# Reading a nanobody interface on PurQ

The surface our nanobody covers is a patchwork of acidic helix side chains, arginines on strands and neighbouring loops. It belongs to PurQ, a subunit of phosphoribosylformylglycinamidine synthase from Chlorobium luteolum. Every structure and binding outcome here is computed rather than measured.

Target: MADITIGVVVFPGSNCDHDTMHAVASFEGVKPVMLWHGSHDLQGAKAIILPGGFSYGDYLRAGSIARFSPIMQEVVDAAGKGLPVLGICNGFQVLLESGLLDGALSRNRDKKFLCRDTYIRPVNSNTMFTGLYREDEVLSIPIAHGEGNYFAPPEVIESLEEHDQVVFRYTDREGHVSDEANPNGSVGNIAGIMNRNGNVLGLMPHPERASEKLLGSEDGRRLFASLFRQL

Starting nanobody: QVQLVESGGALVQPGGSLRLSCAASGFTVSLSGMRWYRQAPGKEREWVAGIFASGGKTKYEDSVKGRFTISRDDARNTVYLQMNSLKPEDTAVYYCAKGYRKIPGGENYYWGQGTQVTVSS

In silico complex, binder last:
């Protein structure tokens, strides 16, 4: 059977696109292709991944500029027609800046760059991205960001909760939400959200860096497996 | 895996009080929005009250506002509905629910079996 094409967008200064390409390539039945930011060609991709890892120093500015790239015009149009789109870290920022997801990112609460393992829980397992997770498990998935503080007005947060659009929350190792378990100050310990239609997911942790045991955790692998099973 | 079990329904007189419980398993109630619904004979299910994960904010359907209180006990992983000043029109099967999203044409997977509340003299 022919492999299903998964588009991985390449932005200038990105350094996580290789991790993403590797994670996708480790699955049978799919193949990753690079989608250059200056192109209008989605190459027949059945899902799009916006990787993170833009160069240090201008993450917010880079994400804001990235939304105007030629490839993002095609991604926004395709997402509006139901194409699955996953944004990781800076890719999550691009989704917010493009209006595909609600809210914004700001500097981490302590104004420090974080690079460490963190714990999250899937709080909605009834999505195309989370079908292989249980909601009573705790995932160990690394973070690497200086501007991962998710925020939105209270009415936006209420709307997200009313429509089951909160998908992941930061927790401690035992699965409890607390201020101590919140690495960056994100409102409601929100680590990831989806759009109303459920085809666009953004999250701050890096599942592509937790896709096999040799990386220290494979808890991120099932996010990709859940998505690819829907294609 | 997600399971919800309602209890506490009873026959009570008008003006009486009753506390419903919803024991949850397979998820944590404080991480999800939780809701109570009710269904009177011959009618569609209607939303009654909700409690948000973030900050525990509560909302109520107008006809129960001031009489009903939704709350949760995180240590017991349980949601409650305290019902005061009960009226005959509150007679219904009460359901605890997790989430609002459902597949078009489908049902919400995260309902309990319900608990009957009857208000009559």

Numbering runs sequentially along each chain, with no antibody scheme. Mutations always belong to the binder, and each mutant is compared with the parent sequence, the best design so far.

## 1. F27H + K59Y

Binder F27, in CDR1, grazes target E135, while K59, in CDR2, forms a salt bridge with target E162. What happens to binding if we go with F27H + K59Y?

Predicted binding gets much weaker, and the binder cannot be placed reliably. Losing a positive charge beside the acidic helix is a plausible cause, but either mutation could be responsible.

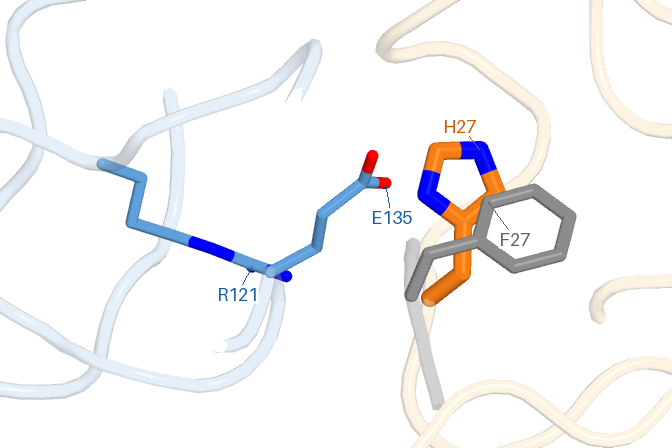
F27H near target R121 and E135, with the old side chain gray, the new one orange and target residues blue. Here and below, any dashes link polar atoms that lie close in one sampled model; only those that persist from model to model count as bonds in the text.

## 2. R101N

In CDR3, R101 hydrogen-bonds to the backbone of target H163 and R196, despite the latter's like charge. Is R101N a gain-of-affinity mutation?

No, it reduces predicted affinity. The pose shifts, with N101 settling against target N126 and T127, and binder S54 loses a hydrogen bond to target E161. Asparagine is probably too short to reach arginine's partners.

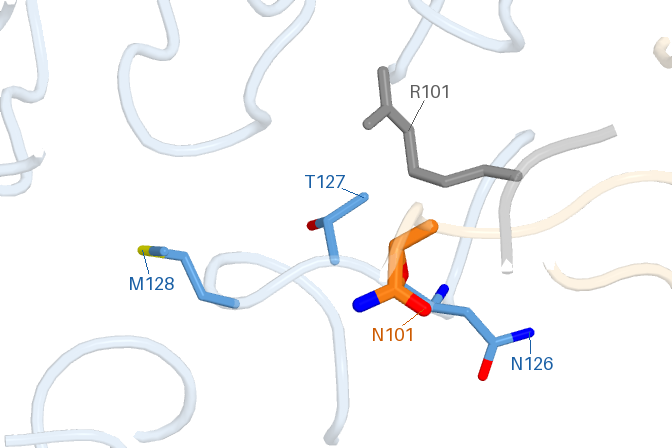
R101N near target N126, T127 and M128, with the parent laid onto the new pose.

## 3. R101K

Suppose lysine replaces that same backbone-bonding arginine. Would R101K hold the target more firmly?

No, the modelled hold is about as firm as before, so the parent sequence stays. K101 rests against target H163, and its backbone bonds to target D164. Set beside asparagine, this suggests that a long, positive side chain suits the site.

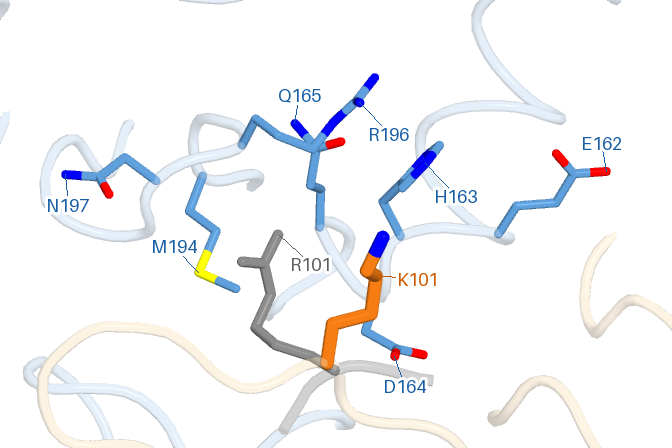
R101K among target H163, D164, M194 and R196.

## 4. F52Y + Y100N

F52, in CDR2, lies against target E158 and E162, and the backbone of Y100, in CDR3, bonds to target D164. What is your view: does F52Y + Y100N make the binder stick better?

No, it makes predicted binding worse. Y52 gains a hydrogen bond to target E162 and N100 bonds to target N126, but binder A53 loses its backbone bond to target E161. New polar contacts may not repay the cost of shedding water.

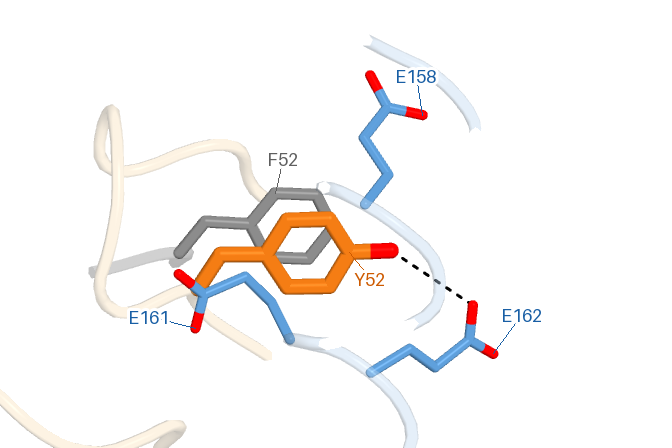
F52Y beside target E158, E161 and E162.

## 5. T28W + L31I + S54N

In CDR1, T28 hydrogen-bonds to target R121, while L31 nestles among target R121, V123 and V177. In CDR2, S54 bonds to target E161. What happens with T28W + L31I + S54N?

Computed binding falls sharply, leaving no dependable pose. A bulky tryptophan, a differently branched isoleucine and a longer polar group could each disturb a close fit, and we cannot separate their effects.

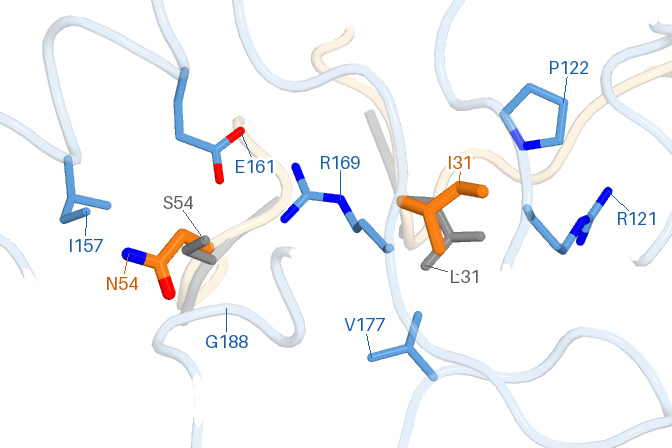
L31I and S54N with target R121, E161, R169 and V177.

## 6. I103P + P104G

Neither I103 nor P104, both in CDR3, touches the target consistently. Does I103P + P104G raise affinity?

Yes, predicted affinity improves greatly, and this mutant becomes the parent sequence. P103 presses against target T127 and M128, binder G105 pairs backbone to backbone with target N197, and binder Y100 and Y110 engage target N126. Moving the rigid proline and following it with flexible glycine probably lets the loop lie along the surface.

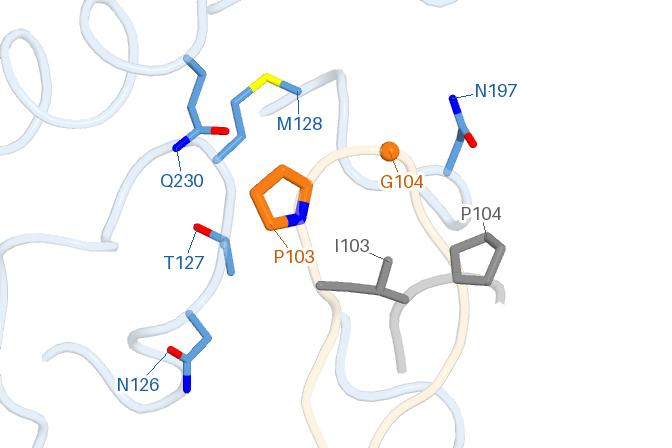
I103P and P104G near target T127, M128 and N197, with the parent laid onto the new pose.

## 7. F27N + A53R

Binder F27 now rests on target E135, and the backbone of A53, in CDR2, bonds to target E161. Would F27N + A53R give a firmer hold?

No, the predicted hold is far weaker, with no trustworthy placement. Arginine may be too large for alanine's spot, or the aromatic ring at position 27 may be missed.

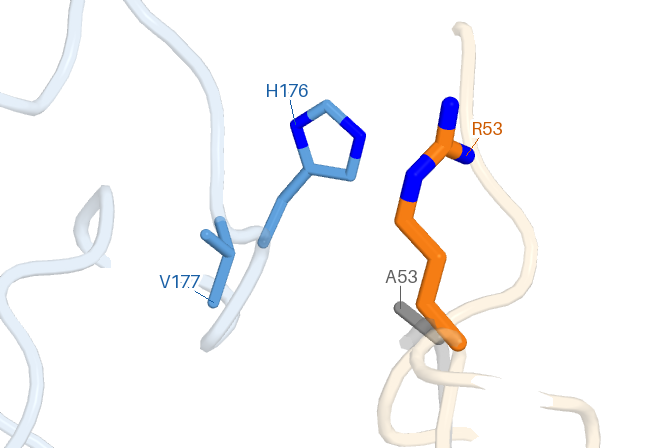
A53R near target H176 and V177, with the parent laid onto the new pose.

## 8. S32N + F52L + K57S

S32, in CDR1, brushes target V123 and E135. In CDR2, F52 covers target E158, E161 and E162, and K57 forms a salt bridge with E158. Do you expect S32N + F52L + K57S to stick better?

No, modelled binding is worse. N32 makes only glancing contacts, L52 keeps E158 and E161, and S57 loses touch with the target, although binder K59 picks up E158. The contacts do not reveal which mutation is costly.

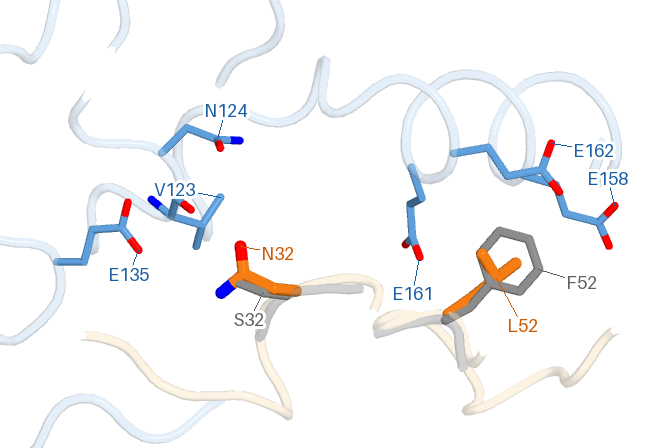
F52L and S32N with target V123, E135, E158 and E161.

## 9. F52L + K57S + E107D

Again F52 and K57 start against the acidic helix, while E107, in CDR3, skims target E162 and H163. What happens if we go with F52L + K57S + E107D?

Predicted binding improves, and all three mutations carry forward. D107 hydrogen-bonds to target H163, L52 sits on target E158 and E161, and binder K59 again bridges to E158. The advantage over the previous mutant comes from adding E107D, keeping S32, or both. The shorter acid may fit better beside the histidine.

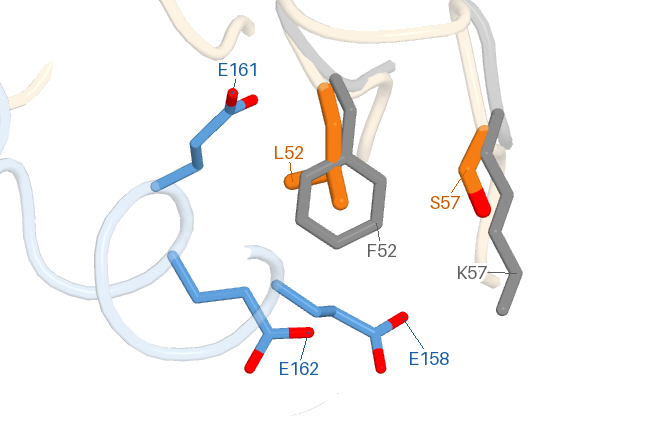
F52L and K57S beside target E158, E161 and E162.

## 10. S32N + G33A + D107T

Binder S32 lightly touches target V123 and E135, its neighbour G33 has no lasting contact, and D107 bonds to target H163. Is S32N + G33A + D107T a gain in affinity?

No, computed affinity is essentially unchanged, and the parent sequence stays. The new side chains only graze the target, while binder L31 and R101 gain contact with target R169 and D164, respectively. The bond to H163 seems dispensable, or its loss is offset.

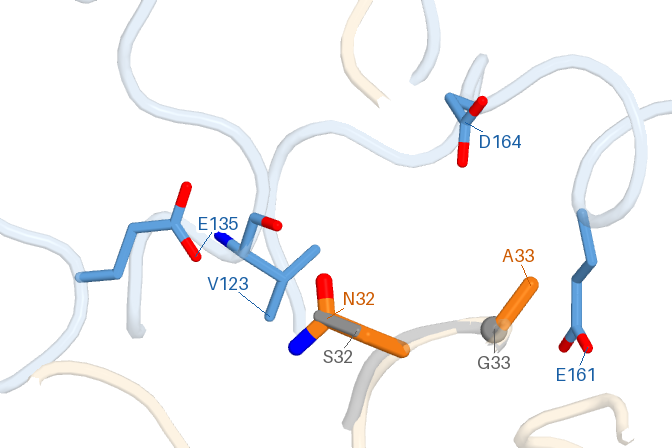
S32N and G33A with target V123, E135, E161 and D164.

## 11. S54K + G105E

Binder S54 hydrogen-bonds to target E161 and R169, and G105 pairs with the backbone of target N197. Would S54K + G105E grip more firmly?

No, the predicted grip is about the same, so neither mutation is kept. Both positions lose their contacts, but binder G26, S32 and S57 form hydrogen bonds with target D136, V123 and E158, respectively, which may compensate.

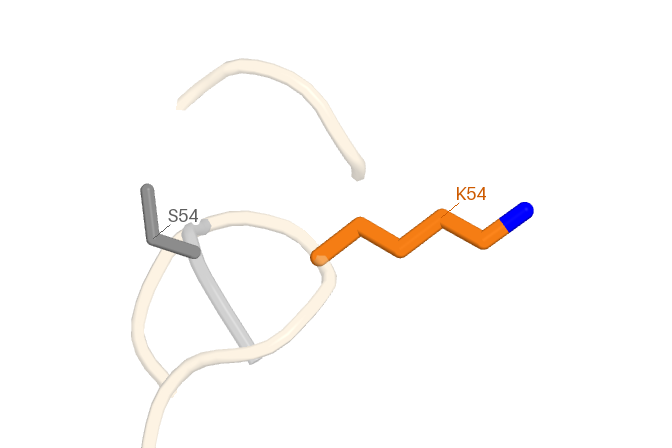
S54K, with the parent laid onto the new pose.

## 12. T28D + S57K

Binder T28 hydrogen-bonds to target R121, and S57 just reaches target E158. In your view, does T28D + S57K help the binder stick?

No, it worsens predicted binding. D28 forms a salt bridge with R121, as K57 does with E158, yet binder K59 loses E158 and binder D107 loses its bond to target H163. The lysines may compete for one partner, and exposed salt bridges often yield little net benefit.

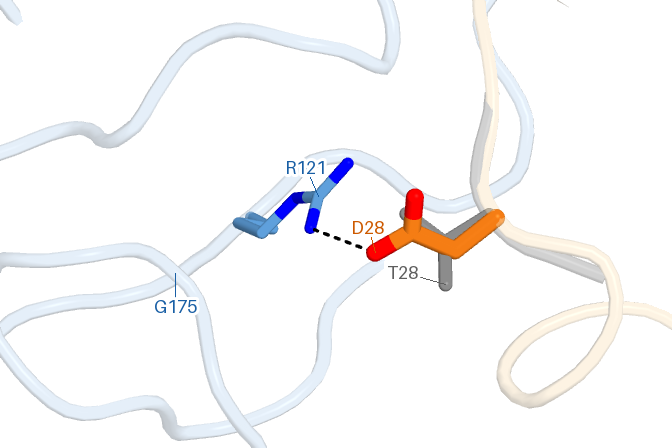
T28D beside target R121 and G175.

## 13. T28I + L52G + R101N

Binder T28 bonds to target R121, L52 leans on target E158 and E161, and R101 lies along target H163, M194 and R196. What happens with T28I + L52G + R101N?

Modelled binding gets much weaker, and the pose becomes uncertain. R101N was already unfavorable alone in the starting design, and removing a hydroxyl and a packing side chain probably adds to the damage.

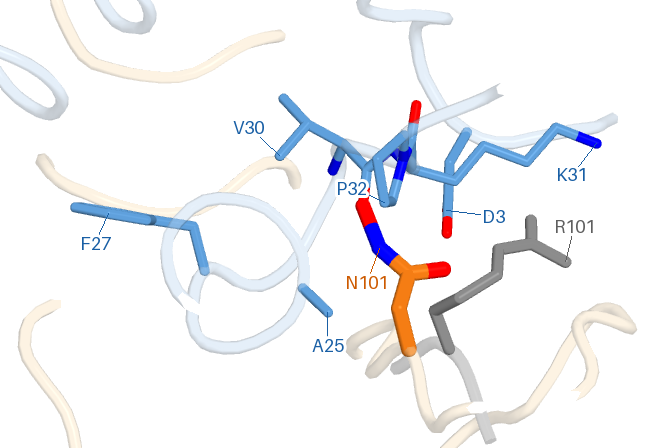
R101N near target D3, A25, V30 and K31, with the parent laid onto the new pose.

## 14. G26R + L52K + G104S

G26, in CDR1, grazes target E135 and D136, L52 covers target E158 and E161, and G104 pairs with the backbone of target N197. Does G26R + L52K + G104S increase affinity?

No, predicted affinity drops steeply, and no convincing pose emerges. Adding positive charges near acids is not enough here. The glycines may permit backbone shapes that other residues resist, though lysine at position 52 could also be at fault.

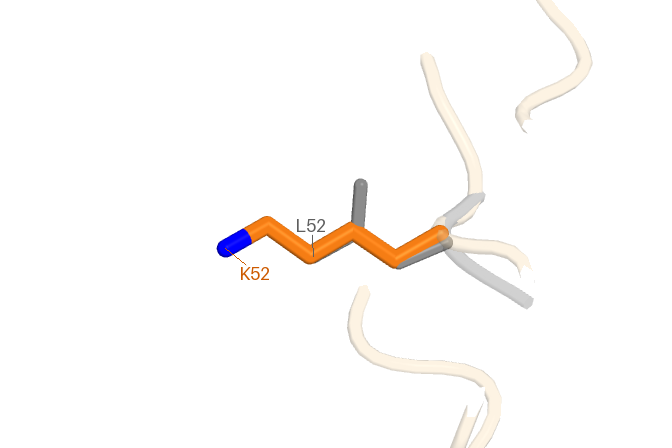
L52K, with the parent laid onto the new pose.

## 15. S54K + K59H

Binder S54 bonds to target E161 and R169, while K59 bridges target E158 and E162. Would S54K + K59H hold on more firmly?

No, far less firmly in the prediction, with the placement unresolved. Since S54K was tolerated alongside G105E, suspicion falls on K59H, although it is not tested alone. Histidine is shorter than lysine and mostly uncharged, so it probably cannot sustain those salt bridges.

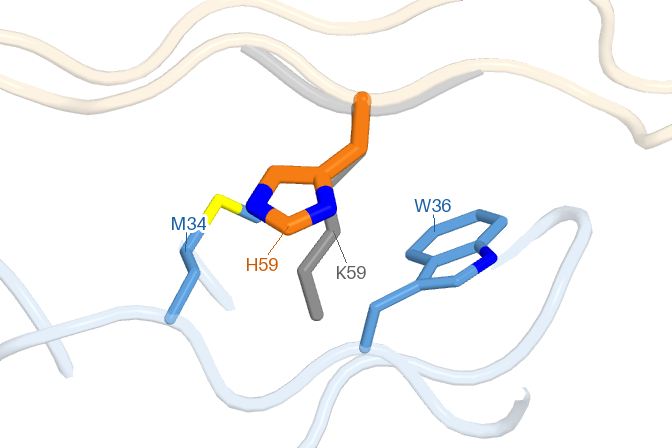
K59H near target M34 and W36, with the parent laid onto the new pose.

## 16. P103Y

P103, in CDR3, rests against target M128. What do you think: does P103Y make the binder stick better?

Yes, it improves predicted binding and joins the parent sequence. Y103 lies against target M128 and N199 and hydrogen-bonds to the backbone of target G82. Its broad ring and hydroxyl likely reach surface that proline cannot, outweighing the lost bond between binder D107 and target H163.

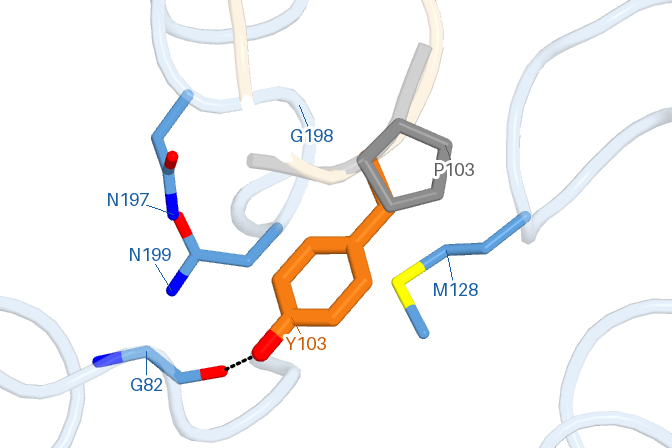
P103Y among target G82, M128, N197 and N199.

## 17. A53D + R101L + K102Y

Binder A53 brushes target E161 and R169, R101 bonds to the backbone of target H163 and R196, and K102 skims target N126, N197 and G198. What happens with A53D + R101L + K102Y?

Computed binding gets much weaker, with no reliable pose to inspect. Leucine cannot supply arginine's side-chain hydrogen bonds, and aspartate may be repelled by E161, but the individual effects remain unknown.

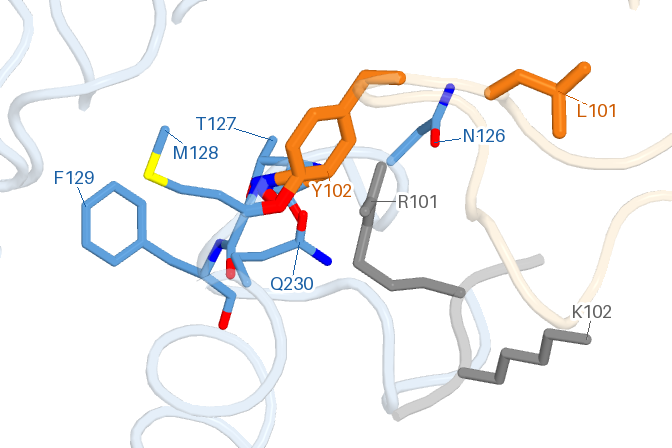
R101L and K102Y near target N126, T127 and M128, with the parent laid onto the new pose.

## What this surface asks of a binder

The best design is mutant 16, which carries F52L + K57S + I103Y + P104G + E107D relative to the start. It is predicted to bind far better than the starting nanobody, through a confidently modelled interface.

Final sequence: QVQLVESGGALVQPGGSLRLSCAASGFTVSLSGMRWYRQAPGKEREWVAGILASGGSTKYEDSVKGRFTISRDDARNTVYLQMNSLKPEDTAVYYCAKGYRKYGGGDNYYWGQGTQVTVSS

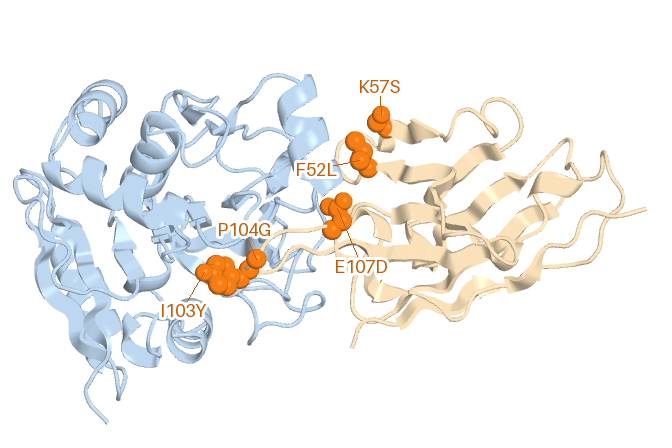
The final complex, with the target pale blue, the binder pale orange and side chains that differ from the start as orange spheres.

In CDR3, the predictions favor a long, positive side chain at position 101 against target H163, and tyrosine at 103 reaching target G82, M128 and N199. Glycines at 104 and 105 pair with the backbone of target N197, though 105 can change in at least one combination. Binder Y100 and Y110 meet target N126.

Along the acidic helix, they favor a hydrophobic side chain at binder position 52 and lysine at 59, facing target E158 and E162. Binder S54 and D107 appear more negotiable. In CDR1, they favor keeping aromatic F27, hydrogen-bonding T28 and aliphatic L31, although these were only changed alongside other residues. Binder R35 and K98 form salt bridges with target D164 and E135, respectively, but were never varied.

The predictions argue against shortening binder residue 101 and, less directly, against removing the charge at 59 or crowding small residues such as T28 and A53. They also discourage adding a charge merely because an opposite one lies nearby, since a new salt bridge can displace an existing one.